Minibinder design against an Eggerthellaceae VOC domain-containing protein

A loop serine, flanked by another serine and a glycine, was the most distinctive residue of the site on this target, a VOC domain-containing protein from Eggerthellaceae. Small as it was, it met side chains from two helices of the 75-residue starting minibinder. All structures and binding outcomes here were computed, and none was measured.

Target sequence: MYETIFNKWGPDQLSYTVKDIDAAVQEFYELFGAGPFLKMGPLHYESCTVRGEEADPEIVIALGMWGPMQVEFVQKTNDEAMLFDENGYGFNHVNVIVDNYDEAIAYLKEHGYEVGQEMHSSGKPIAYVDTMCGENIGHHIEIHEYNPVIDMTKKAREIWDGKSPWMDLQTVIAAMKES

Starting binder sequence: MVQEMMKKVKDMLVELMAKTENPDILKELADIQKLHGKVTRSAAKLNEEEQIGLAPNNYVMIYNLEELRKEIAAL

Folding the sequences together gives this model.
Amino acid sequence: MYETIFNKWGPDQLSYTVKDIDAAVQEFYELFGAGPFLKMGPLHYESCTVRGEEADPEIVIALGMWGPMQVEFVQKTNDEAMLFDENGYGFNHVNVIVDNYDEAIAYLKEHGYEVGQEMHSSGKPIAYVDTMCGENIGHHIEIHEYNPVIDMTKKAREIWDGKSPWMDLQTVIAAMKES
Amino acid sequence: MVQEMMKKVKDMLVELMAKTENPDILKELADIQKLHGKVTRSAAKLNEEEQIGLAPNNYVMIYNLEELRKEIAAL
């Protein structure tokens, strides 16, 4: 069997760049029963570079479960650069949680892909790797290591009554502390 | 909730920066301190309900600071 460093890692999130985050959440709730969504922001990174240039983007996001996959909607709220500016609205990237950021980035670079955007959040690195330029991929790949926000939507789905597309962050954080 | 979390982050930063001279850990603490400053400035522009949206930044900062506390203790 063919083995790569990515054989043990796979996508855990689909991310969409959107103009109206509330409308996107409502649509996925109504069409797919996705949710509940947790609205977060305004969010910043302690550092961000896009195509090698420093930026300080501010975003609002919504995260929710659609079946086994997390869905993220991202709405940029300032005029600072993000890599997704090049691609417009709609499906943008998949997220992959890795055990080792440096190994994952090195592997993708060795295969000819560049980091299009690099950020640090809470002392940890995050990258958008420009795999959209690949002939057969057609989306970026986000690379970062585990953090507890990753599991918030799974907890939210577990305690959800299904009556609203939204769930309050306080409720989910409290439930996660009890676990 | 968010104000309590922001205070906890600040207190942990002060504690851990005083407990280590390890340059890699100090770099991570400085990055967290920079994000905490941005979050604090954002919170100052928001009412109490709007500030709830900053809870995830604070939650992750606290989580990472607890991991760093363990790392410092292991040195």

The serine was target Ser122. The binder's second helix ran past it and along the target stretch around Glu46. Its third helix reached from the target's Gly41 and Pro42 loop to a largely nonpolar patch around Pro148 and Ile173. Each trial made one mutation in the running best, initially the starting design.

Trial 1 changed binder Lys38 to Asn, and this form was predicted to perform far worse than the running best. The lysine, in the second helix, had made a salt bridge with target Asp56 and a hydrogen bond to the backbone of target Tyr45. The variant had no reliable modelled placement. Asparagine is shorter and uncharged, so it probably could not bridge those partners.

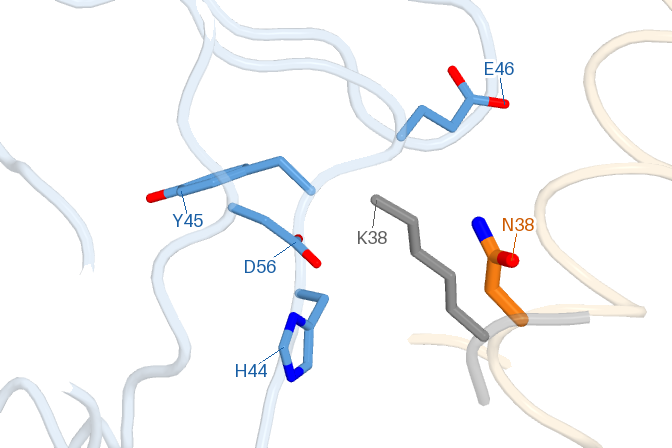
Binder Lys38 to Asn near target His44, Tyr45, Glu46 and Asp56, with the old side chain gray, the new one orange and target residues blue. Only one of the repeated predictions is pictured each time, with dashes for its possible hydrogen bonds; only those that persist from model to model count as bonds in the text.

Carrying Leu54 to Phe in trial 2, the binder was greatly impaired in predicted binding. Leu54, in the third helix, had rested against target Pro42, a natural nonpolar partner. Phenylalanine kept the hydrophobicity, yet the complex became uncertain, suggesting that a broad, rigid ring fitted poorly there.

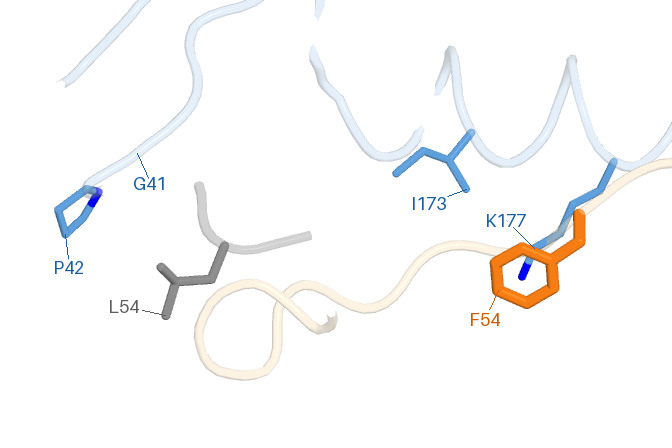
Binder Leu54 to Phe, overlaid on the earlier pose, with target Gly41, Pro42, Ile173 and Lys177.

In trial 3, the Leu54 to Ile variant was expected to lose much of its affinity. No dependable pose emerged to show whether the Pro42 contact survived. Isoleucine matches leucine in volume but branches next to the backbone, so shape seemed to matter as well as size.

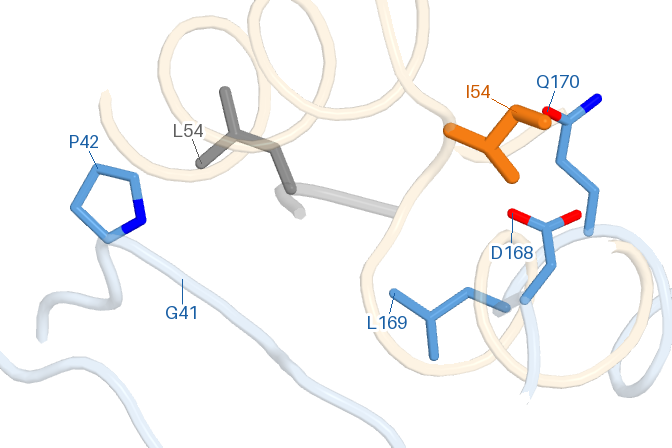
Binder Leu54 to Ile, overlaid on the earlier pose, with target Gly41, Pro42 and Leu169.

Trial 4 evaluated Leu54 to Gln, and the computed verdict was a large loss. Again the binder could not be placed with confidence. Glutamine suits a helix but offers a polar amide where leucine had met target Pro42. Together, these substitutions implied a need for both leucine's shape and its nonpolar surface.

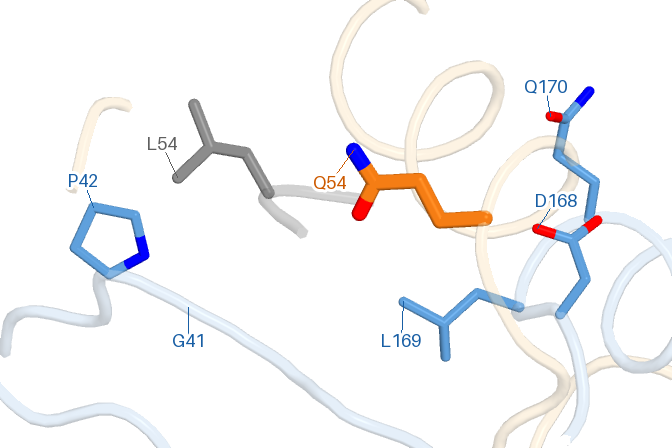
Binder Leu54 to Gln, overlaid on the earlier pose, with target Gly41, Pro42 and Leu169.

Trial 5 put Met61 to Thr in the binder, giving what was predicted to be a much poorer binder than the running best. Met61, in the third helix, had only grazed target Ser122, and the variant's position was unresolved. So light a contact did not explain so large an effect.

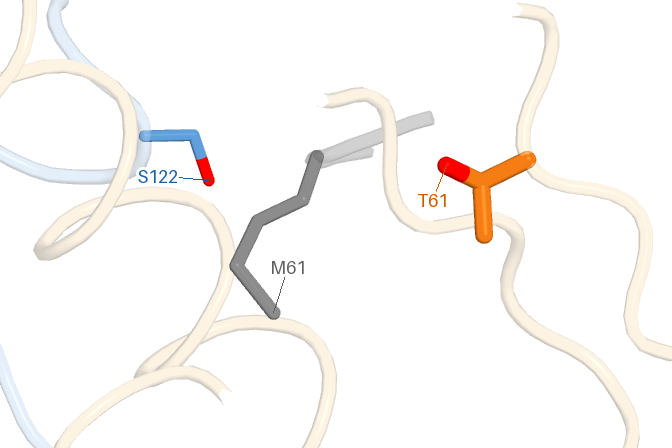
Binder Met61 to Thr, overlaid on the earlier pose, with target Ser122.

All told, the Ile32 to His variant of trial 6 was predicted to bind more weakly. Ile32 had leaned on target Ser122 from the second helix, whereas histidine yielded no trustworthy arrangement. A flat, polar ring may have been a poor substitute for a compact aliphatic surface against this loop.

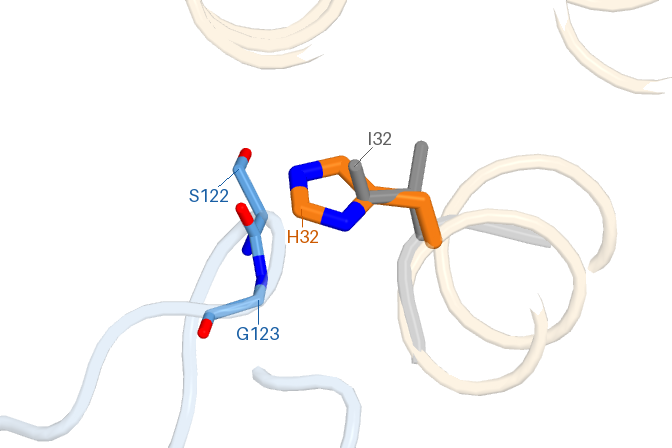
Binder Ile32 to His, overlaid on the earlier pose, with target Ser122 and Gly123.

Trial 7 changed Gly53 to Thr, and this form was predicted to perform on a par with the running best. In the third helix, Gly53 had made a backbone-to-backbone hydrogen bond with target Gly41. Threonine kept it, added a side-chain bond to that same backbone and packed on target Met40. Binder Leu54 also gained contact with target Gly41, and binder Asn57 with target Leu43. There was evidently room for a small side chain, but the extra contacts brought no clear benefit, and glycine stayed.

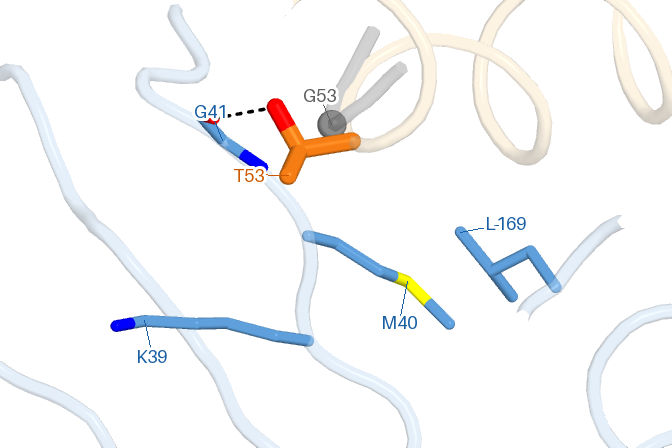
Binder Gly53 to Thr with target Lys39, Met40, Gly41 and Leu169.

With Met61 to Leu in trial 8, the binder was severely impaired in predicted binding. Methionine's faint touch on target Ser122 gave way to an uncertain complex. Leucine is nonpolar and favors helices, so polarity and helix preference could not explain both substitutions. Methionine's long, flexible, unbranched chain may have mattered, perhaps for the binder's own packing.

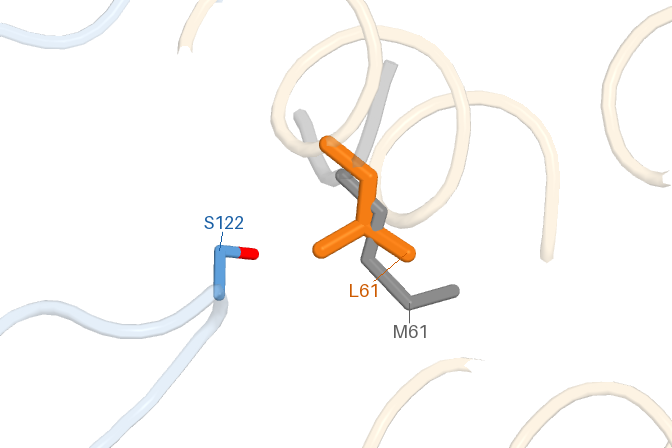
Binder Met61 to Leu with target Ser122.

The Tyr59 to Phe variant of trial 9 was expected to lose affinity. Tyr59, in the third helix, had lain against target Pro148 and Ile173, and the variant had no convincing docked structure. Only the hydroxyl was removed, and it had shown no hydrogen bond to the target, so the contacts left this result unexplained.

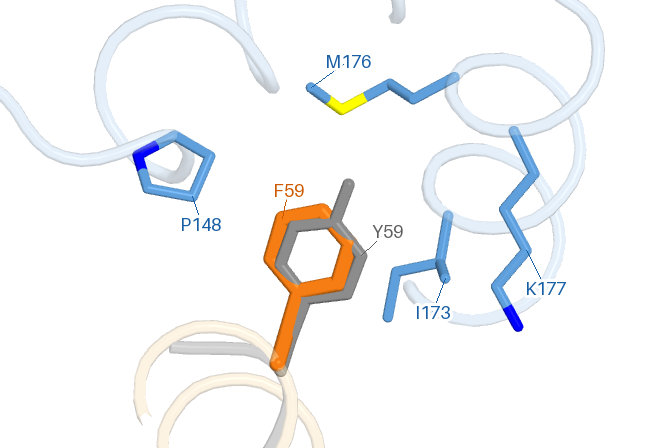
Binder Tyr59 to Phe with target Pro148, Ile173 and Met176.

Trial 10 evaluated Tyr63 to Leu, with a computed verdict of a large loss. Tyr63, one helical turn beyond Tyr59, had packed against target Tyr146 and Pro148. With leucine, the binding geometry was in doubt. Aromatic rings pair well with proline and with each other, and leucine probably lacked the reach and flat face to cover this patch.

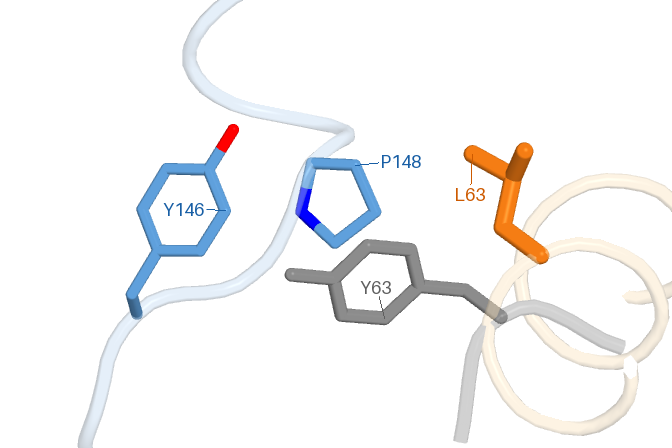
Binder Tyr63 to Leu with target Tyr146 and Pro148.

Trial 11 introduced Ile32 to Leu, predicted to make a far poorer binder than the running best. No reliable pose replaced the one in which isoleucine met target Ser122. Since both histidine and leucine had fallen short, isoleucine's branching near the backbone seemed more important than hydrophobicity alone.

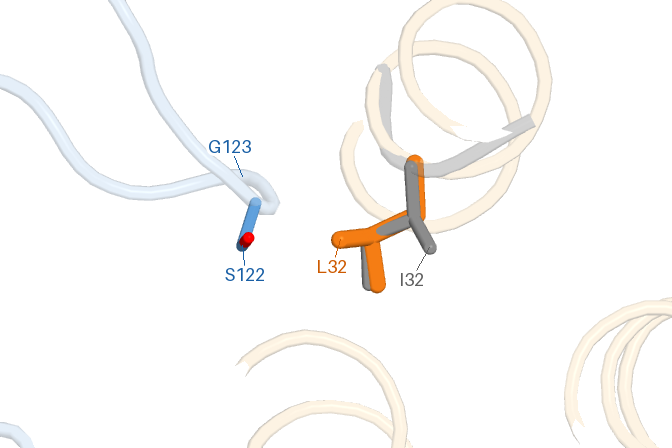
Binder Ile32 to Leu, overlaid on the earlier pose, with target Ser122 and Gly123.

Overall, the Lys38 to Met variant of trial 12 was predicted to bind much more weakly, and its placement was unsettled. Methionine approaches lysine in length but lacks the ammonium group that had engaged target Asp56 and the Tyr45 backbone. Taken with the asparagine result, this pointed to the charged tip as the essential feature.

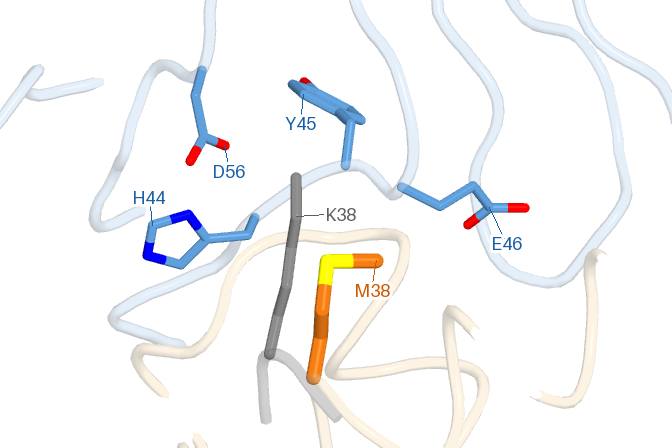
Binder Lys38 to Met, overlaid on the earlier pose, with target His44, Tyr45, Glu46 and Asp56.

Trial 13 changed Glu28 to Gln, and this form was predicted to perform better than the running best. Glu28, in the second helix, had formed a salt bridge with target Lys124. Glutamine merely brushed target Gly123 and Lys124, while binder Asn64 gained a hydrogen bond to target Ser122. Salt bridges can contribute little once the cost of shedding water is paid, and the neutral amide may have let the binder settle better against the loop. This variant became the running best.

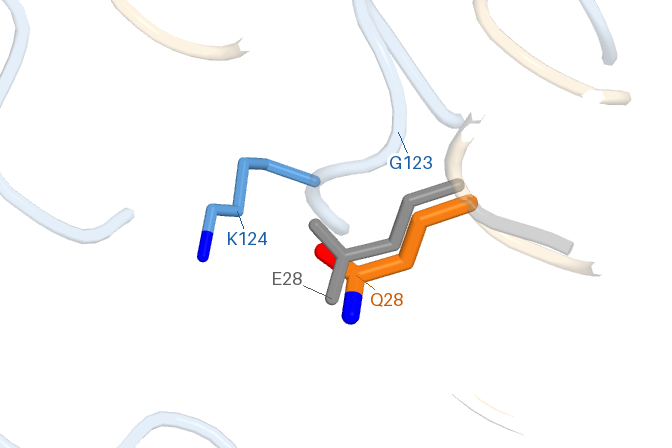
Binder Glu28 to Gln with target Gly123 and Lys124.

Carrying Ile52 to Glu in trial 14, the binder was impaired in predicted binding. Ile52, in the third helix, had packed on target Leu169, which glutamate hardly reached. Binder Asn57 also lost its hydrogen bond to the target His44 backbone, although binder Leu35 gained contact with target Ser121. A carboxylate was probably a poor neighbor for the target's leucine.

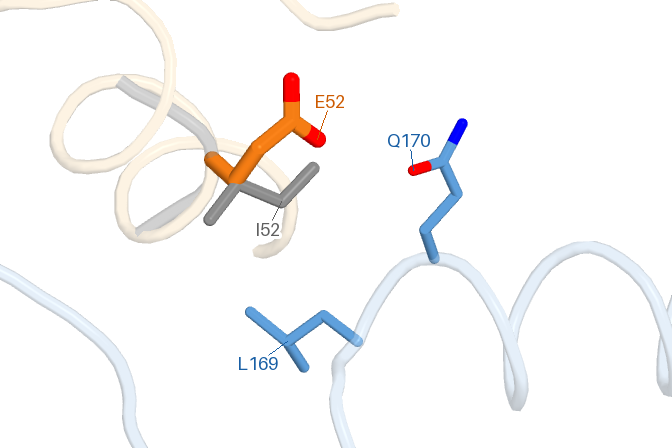
Binder Ile52 to Glu with target Leu169 and Gln170.

In trial 15, the Pro56 to Ala variant was expected to gain considerable affinity. Pro56 had touched target Met40 and Leu169, and alanine kept only Met40. Elsewhere, binder Ile52 came against target Gln170, binder Tyr59 against target Ile173 and binder Met61 against target Ser122. Binder Lys38 lost its contacts with target Glu46, and binder Val60 its contact with target Val149. Proline lacks the backbone NH needed within a helix, so alanine plausibly made the third helix more regular and seated it better. The mutation was carried forward alongside Gln28.

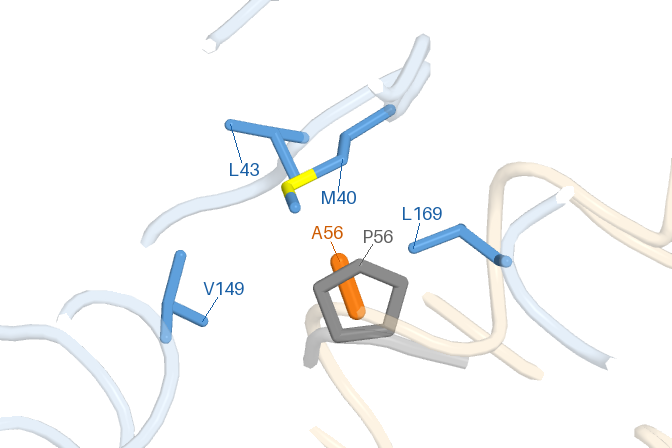
Binder Pro56 to Ala with target Met40, Leu43, Val149 and Leu169.

Trial 16 evaluated Leu35 to Val, and the computed verdict was a large loss. From the second helix, Leu35 had spanned target His44, Tyr45, Glu46 and Ser122, linking separate loops. The valine variant could not be positioned reliably. Its shorter side chain, also less suited to a helix, probably left that space unfilled.

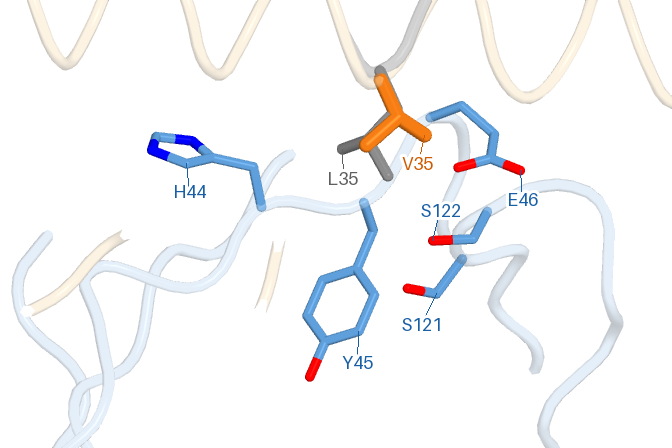
Binder Leu35 to Val, overlaid on the earlier pose, with target His44, Tyr45, Glu46 and Ser122.

Trial 17 introduced Glu50 to Ser, predicted to make a poorer binder than the running best. Both side chains, early in the third helix, made only marginal contact with target Gly41, so the interface offered no explanation. Serine's weaker helix preference was one possibility.

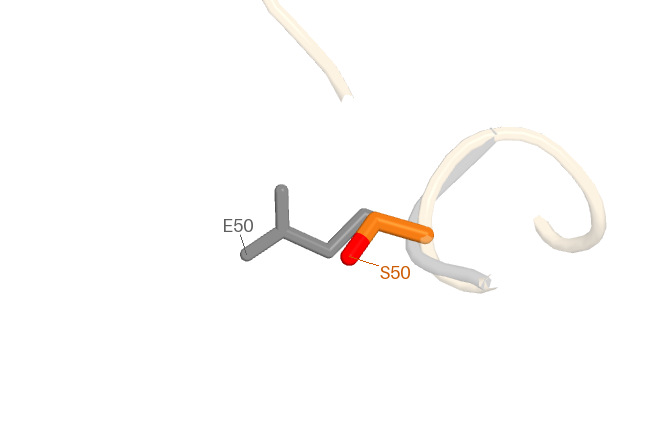
Binder Glu50 to Ser, with no target residue close enough to be drawn.

On balance, the Asn64 to Tyr variant of trial 18 was predicted to bind about as strongly as the running best. Asn64, in the third helix, had hydrogen-bonded to the target Ser122 backbone. Tyrosine instead bonded to the target Tyr146 backbone and packed on target Ser122, Lys124 and Asn147. Binder Gln28 gained a bond to the Ser122 backbone, and binder Asp31 and Leu35 met target Gly123 and Ser121 respectively, but binder Leu35 and Met61 lost their packing on Ser122. The gains and losses apparently cancelled, and asparagine stayed.

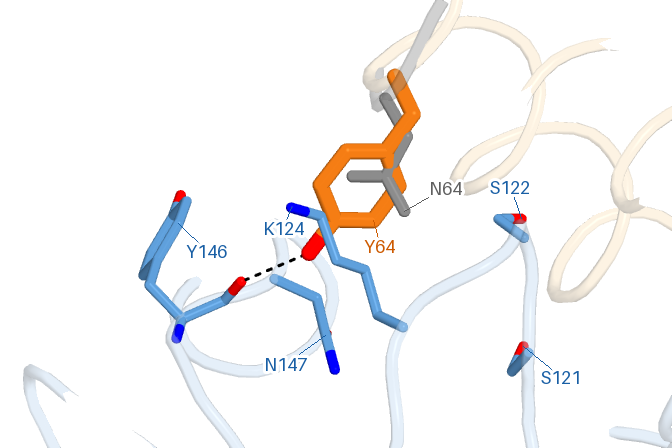
Binder Asn64 to Tyr with target Ser121, Ser122, Lys124, Tyr146 and Asn147.

The best design overall carried Glu28 to Gln and Pro56 to Ala. It had a confidently modelled interface and was predicted to bind far better than the starting design.

Final binder sequence: MVQEMMKKVKDMLVELMAKTENPDILKQLADIQKLHGKVTRSAAKLNEEEQIGLAANNYVMIYNLEELRKEIAAL

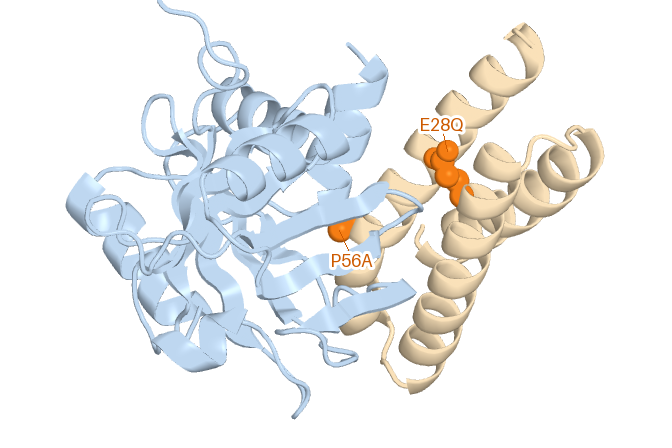
The whole final complex, with the target pale blue, the binder pale orange and the side chains that differ from the start as orange spheres.

On the binder's second helix, the predictions favored a long, positively charged Lys38 for target Asp56 and the Tyr45 backbone, Leu35 between target His44 to Glu46 and Ser122, and Ile32 against Ser122. Neutral glutamine was preferred to glutamate at binder position 28, near target Lys124.

On the third helix, they favored Leu54 against target Pro42, nonpolar Ile52 near target Leu169 and Gln170, and small, helix-friendly Ala56 against target Met40. The target's Pro148 patch was best served by the aromatic rings of binder Tyr59 and Tyr63. Binder Met61 and Glu50 were worth keeping despite modest contacts, while positions 53 and 64 tolerated threonine and tyrosine respectively without benefit. The predictions argued against proline at position 56, a negative charge at 52, removal of the charge at 38, and even conservative swaps at 32, 35, 54, 59 and 61.